The target is a DUF6673 domain-containing protein from Eubacteriales, possibly a single domain of it. Its site is mostly helical, a hydrophobic surface bordered by charged side chains, and the design is a 94-residue minibinder.

Target sequence: MKLTTGRIEIPIERDGENVGSLAFNPNDMAFVDRFYGLIGDFEAKEKEYQEKALALEENTETDSYGIPKNMKERLALLKDICGFLRGRIDYVFGDGVSQKVFGDANTLDMFEQFFDGIAPFIQQARVGKVEKYTGNRAQRRAAKVMK

Starting binder: DEEEQEMFFAAYYYIYQILERIAEIIIPLFYSPFSHRAKARRKKGDDDDDDDDDEIIEELRRLLRRRRRIRRKAEKYKKEFKEYKKELKKAKKR

Every structure and outcome here is computed, and no binding has been measured. Mutations are always in the binder, and each candidate is made from the running best and compared with it.

## Candidate 1: positions 14 and 16

How would you describe the impact of Tyr14Trp with Tyr16Ala? Strongly negative, the prediction says. In the starting design, Tyr14 rests against the target's Ile39, and Tyr16 hydrogen-bonds to the target's Asp116, including its backbone. Both belong to the binder's first helix. Alanine cannot make those bonds and tryptophan needs more room, but the mutant cannot be placed reliably on the target, so the cause stays open.

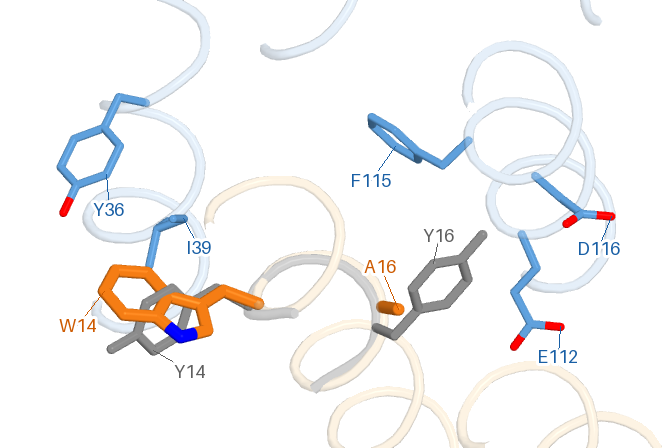
Tyr14Trp and Tyr16Ala near the target's Ile39 and Asp116, with old side chains gray, new ones orange and target residues blue. The close-ups each come from a single predicted structure, whose polar contacts are dashed; the text goes by what most predictions agree on, which may be fewer bonds.

## Candidate 2: position 66

Does Arg66Leu tend to improve or spoil binding? It is predicted to improve it. Arg66, in the second helix, touches the target's Leu108 and forms a salt bridge with its Asp109. Leucine gives up the bridge, stays against both residues and adds the target's Glu112. A nonpolar neighbour for Leu108 may be worth more than the charge pair. Leu66 is carried forward.

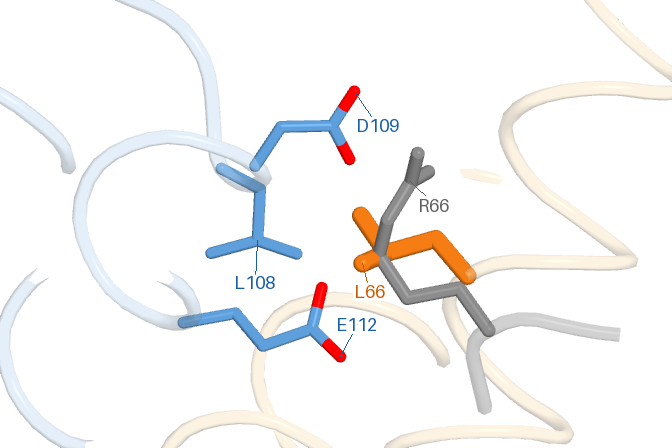
Arg66Leu beside the target's Leu108, Asp109 and Glu112.

## Candidate 3: positions 8, 18 and 22

What outcome is expected from Phe8Leu, Ile18Val and Ile22Leu? Binding is likely impaired. In the first helix, Leu8 keeps the target's Ile122 but trades Gln123 for Pro26, Val32 and Phe35. Val18 loses the target's Ile39, and Leu22 loses its Leu108. A looser hydrophobic fit could explain the decline, though no single mutation can be blamed.

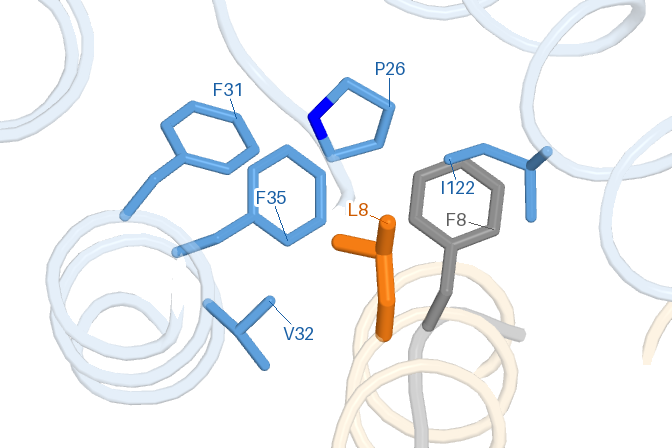
Phe8Leu near the target's Pro26, Val32, Phe35 and Ile122, with the old binder laid onto the new pose.

## Candidate 4: positions 8, 29 and 66

Do Phe8Met, Leu29Met and Leu66Ile weaken or strengthen the grip? Neither, as modelled. Met8 leaves the target's Ile122 and Gln123 for its Phe31, Val32 and Phe35. Met29, late in the first helix, keeps the target's Ala53 and Arg74 and adds Glu57 and Leu77, while Ile66 loses the target's Glu112. All three positions stay hydrophobic, and gains may offset losses. The running best stands.

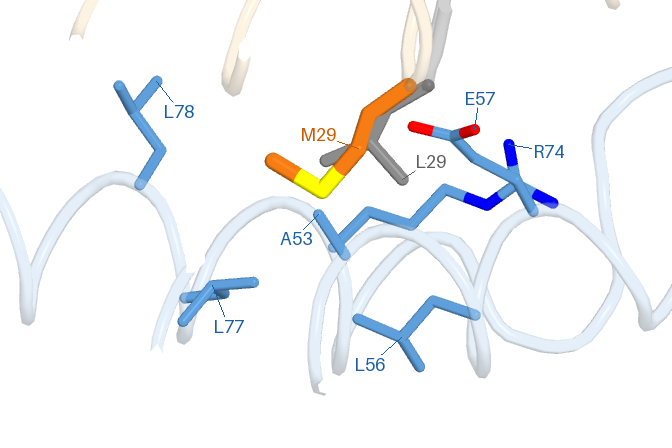
Leu29Met among the target's Ala53, Glu57, Arg74 and Leu77.

## Candidate 5: positions 16 and 73

Which way does binding move with Tyr16Phe and Lys73His? Sharply downward, in the prediction. Phe16 lies against the target's Glu112, Phe115 and Asp116 but has no hydroxyl for hydrogen bonding. In the second helix, Lys73 forms salt bridges with the target's Glu112 and Asp116, whereas the shorter, mostly neutral histidine only contacts and hydrogen-bonds to Glu112. The binder also sits differently. Together, the mutations remove both positions' polar links to Asp116, a plausible cause.

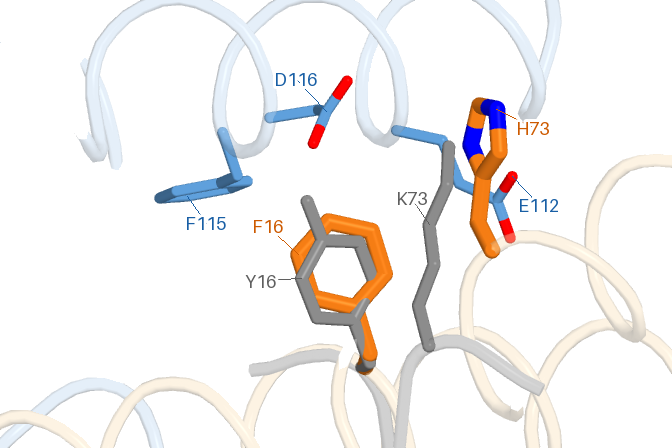
Tyr16Phe and Lys73His facing the target's Glu112, Phe115 and Asp116.

## Candidate 6: positions 8 and 18

What impact do Phe8Tyr and Ile18Thr have on predicted binding? A negligible one, most likely. Tyr8 retains the target's Ile122, loses Gln123, reaches Val32, Phe35 and Arg126, and hydrogen-bonds to the backbone of Pro26. Thr18, branched like isoleucine, still meets the target's Ile39 and Phe42. The added hydroxyls seem tolerated, but neither mutation is kept.

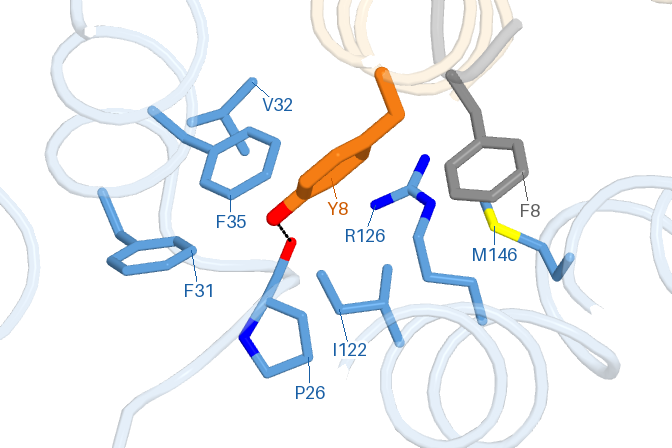
Phe8Tyr near the target's Pro26, Val32, Phe35, Ile122 and Arg126.

## Candidate 7: position 4

Is Glu4Arg expected to improve or spoil binding? It seems to do neither. Near the start of the first helix, Glu4 only grazes the target's Arg126 in this comparison, and Arg4 just brushes its Asn27. So marginal a contact may explain why reversing the charge matters little.

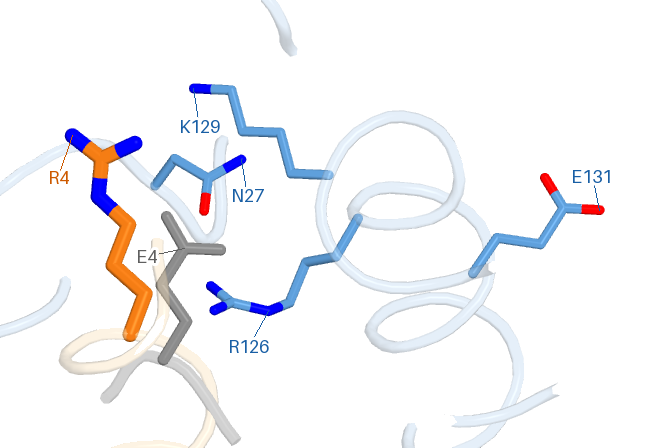
Glu4Arg near the target's Asn27 and Arg126.

## Candidate 8: positions 10 and 12

How should Ala10Lys with Tyr12Phe compare with the running best? Predicted binding is improved. Tyr12 contacts the target's Phe115 and Ala119 and hydrogen-bonds to their backbones. Phe12 gives up those bonds but extends its contacts to the target's Phe35, Ile118 and Ile122, a greasy pocket suited to a plain ring. Ala10 has no lasting contact, and Lys10 only skims the target's Tyr36. The contacts point to Phe12, although it is not tested alone. Both mutations are carried forward.

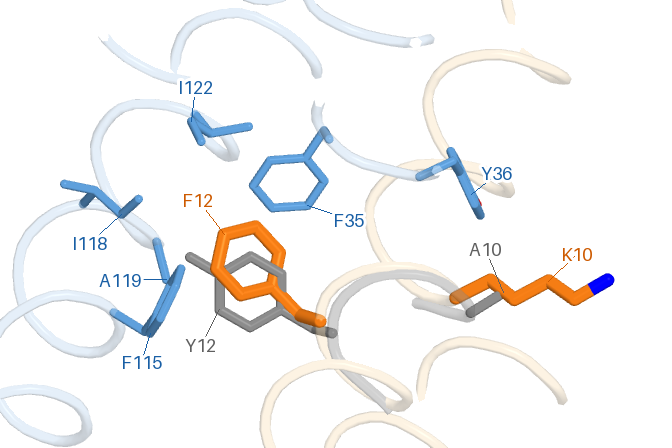
Tyr12Phe and Ala10Lys with the target's Phe35, Tyr36, Phe115, Ile118, Ala119 and Ile122.

## Candidate 9: positions 16, 19 and 76

Do Tyr16Leu, Leu19Phe and Lys76Tyr weaken or strengthen the grip? They are predicted to weaken it greatly. Leu16 loses the target's Phe115 and the hydrogen bonds to Asp116, and hardly reaches Glu112. Phe19 spreads from the target's Phe111 to its Leu85, Glu112 and Phe115, while the binder's Phe12 loses Phe115. Position 76 stays clear of the target. Either the missing ring at 16 or crowding at 19 could be responsible.

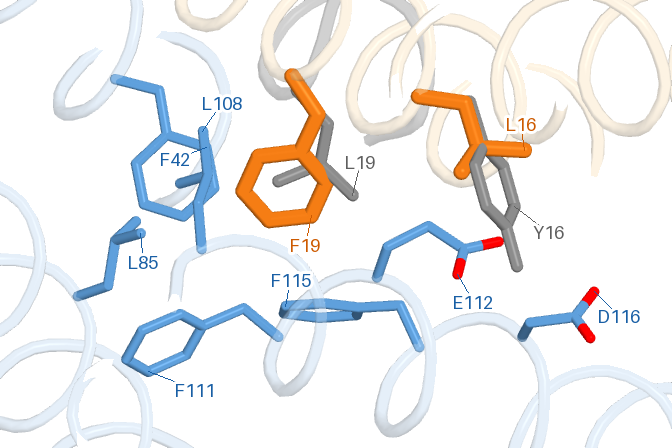
Leu19Phe and Tyr16Leu near the target's Leu85, Phe111, Glu112, Phe115 and Asp116.

## Candidate 10: positions 4, 15 and 18

In which direction do Glu4Asp, Ile15Leu and Ile18Val take binding? No real change is computed. Asp4 keeps a salt bridge with the target's Arg126 but loses the one with Lys129. Leu15 holds the target's Phe115 while releasing Phe35 and Leu38, and Val18 retains its Ile39 and Phe42. These conservative swaps thin the contacts without evident cost, and are not kept.

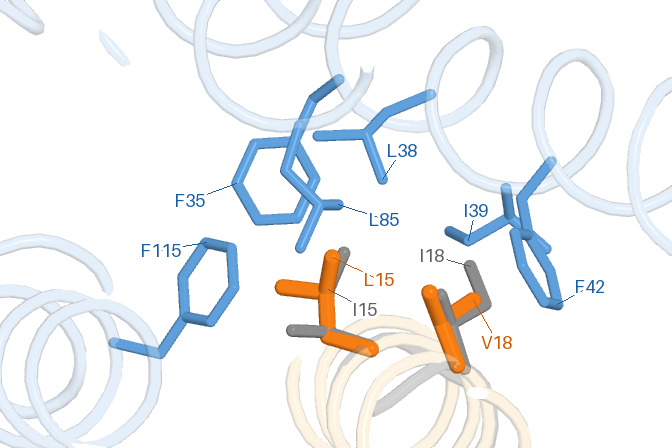
Ile15Leu and Ile18Val against the target's Phe35, Leu38, Ile39, Phe42 and Phe115.

## Candidate 11: position 69

How would you describe the impact of Arg69Trp? Severely negative, according to the prediction. From the second helix, Arg69 forms salt bridges with the target's Asp109 and Glu112. Tryptophan makes only glancing contact with Glu112, and the binder's Tyr16 also loses a hydrogen bond to the target's Asp116. This lone mutation suggests that the acidic patch needs a positive partner here, though the ring's bulk may also hurt.

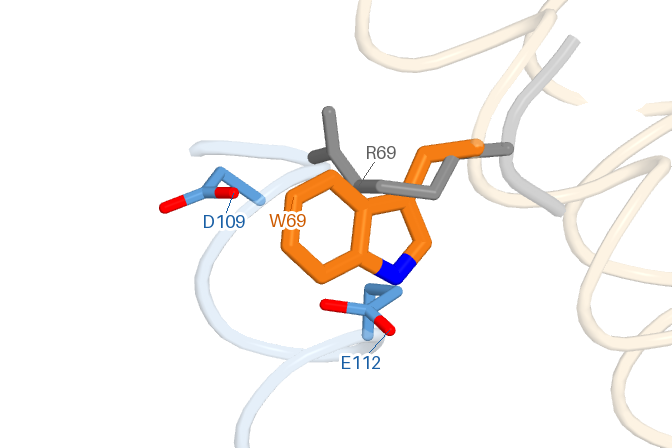
Arg69Trp opposite the target's Asp109 and Glu112.

## Candidate 12: position 33

Does Pro33Ala tend to improve or spoil binding? Neither, by prediction. Both side chains touch the target's Pro68 at the edge of the interface. Proline's rigidity appears unnecessary for this small contact, and the running best is unchanged.

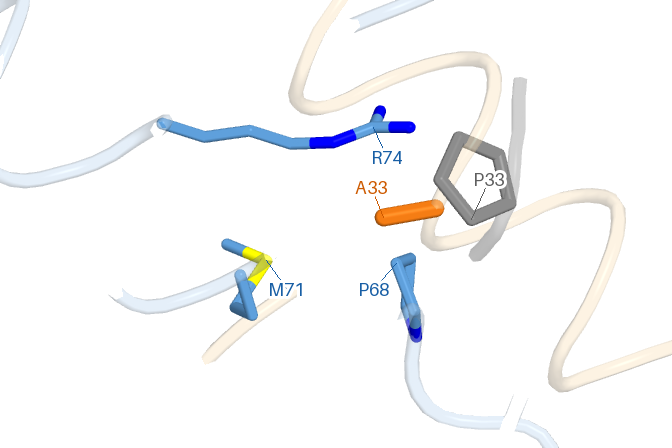
Pro33Ala beside the target's Pro68.

## Candidate 13: positions 28, 29 and 32

What is the expected outcome of Pro28Gly, Leu29Phe and Ser32Arg? Binding is likely improved. Phe29 preserves leucine's contacts with the target's Ala53 and Arg74, including a backbone hydrogen bond to Arg74, and adds Leu56, Glu57, Leu77 and Leu78. Position 28 remains marginal, and position 32 makes no lasting contact. The binder resettles, its Phe12 leaving the target's Ile118 and Ile122. The larger ring plausibly fills a leucine-lined hollow, but replacing proline with flexible glycine may contribute. All three mutations are carried forward.

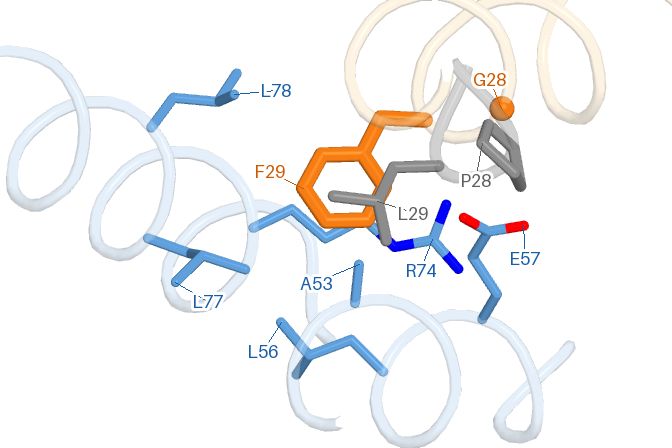
Leu29Phe and Pro28Gly near the target's Ala53, Leu56, Glu57, Arg74, Leu77 and Leu78.

## Candidate 14: position 16

Does Tyr16Phe alone weaken or strengthen the grip? The modelled grip is essentially unchanged. The hydrogen bonds to the target's Asp116 disappear, but the ring lies against its Phe115 and Asp116, and the binder's Lys73 gains contact with Asp116. The hydroxyl is therefore dispensable in this design. That casts suspicion on Lys73His, or the combination, in candidate 5, although the background differs. Tyr16 stays.

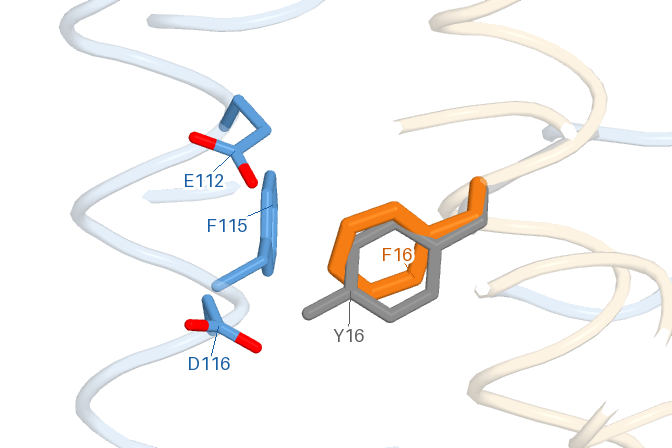
Tyr16Phe beside the target's Phe115 and Asp116.

## Candidate 15: positions 5 and 36

Which way does binding move with Gln5Val and His36Gly? Neither way, the prediction indicates. Gln5 scarcely meets the target's Val127, whereas Val5 settles against its Val130. Position 36 has no persistent partner before or after, and the binder's Phe12 loses the target's Phe115. The new peripheral contact brings no net gain, and neither mutation is kept.

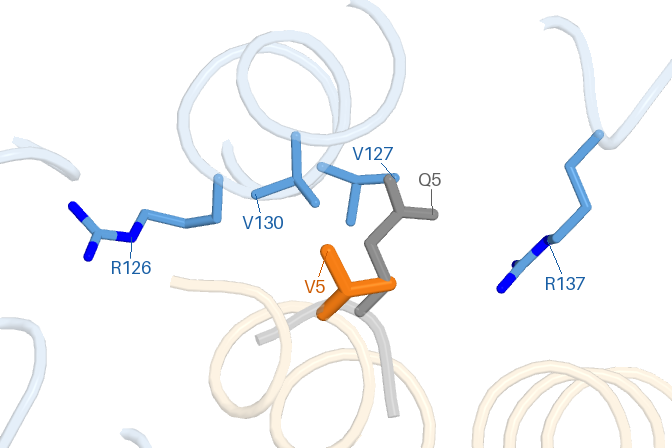
Gln5Val near the target's Val127 and Val130.

## The overall best

Candidate 13 is the overall best, combining Ala10Lys, Tyr12Phe, Pro28Gly, Leu29Phe, Ser32Arg and Arg66Leu. It is predicted to bind far better than the starting design, with a confidently modelled interface.

Final binder: DEEEQEMFFKAFYYIYQILERIAEIIIGFFYRPFSHRAKARRKKGDDDDDDDDDEIIEELRRLLRLRRRIRRKAEKYKKEFKEYKKELKKAKKR

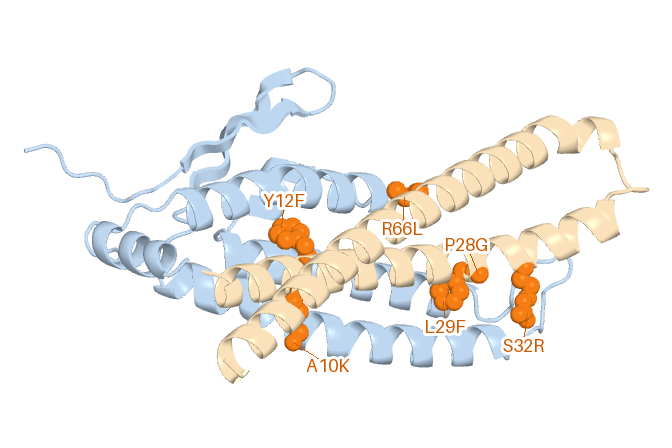
The final complex, with the target pale blue, the binder pale orange and side chains that differ from the start as orange spheres.

## What this target wants

The predictions favor a hydrophobic stripe along the binder's first helix. Phe12 faces the target's Phe35, Phe115 and Ala119, and Phe29 faces its Leu56, Leu77 and Leu78, though both arrive alongside other mutations. Between them, the binder's Ile15, Ile18, Leu19 and Ile22 supply aliphatic packing, with some latitude at 15 and 18. At 16, either tyrosine or phenylalanine serves.

On the second helix, the predictions favor leucine over arginine at 66, beside the target's Leu108. They also favor keeping the binder's Arg69 and, less certainly, Lys73 opposite the target's Glu112 and Asp116. Binder positions 4, 5, 33 and 36 appear permissive.

Avoid tryptophan at 69, and be wary of removing the charge at 73 or the ring at 16, changes seen only in combinations with much poorer predicted binding.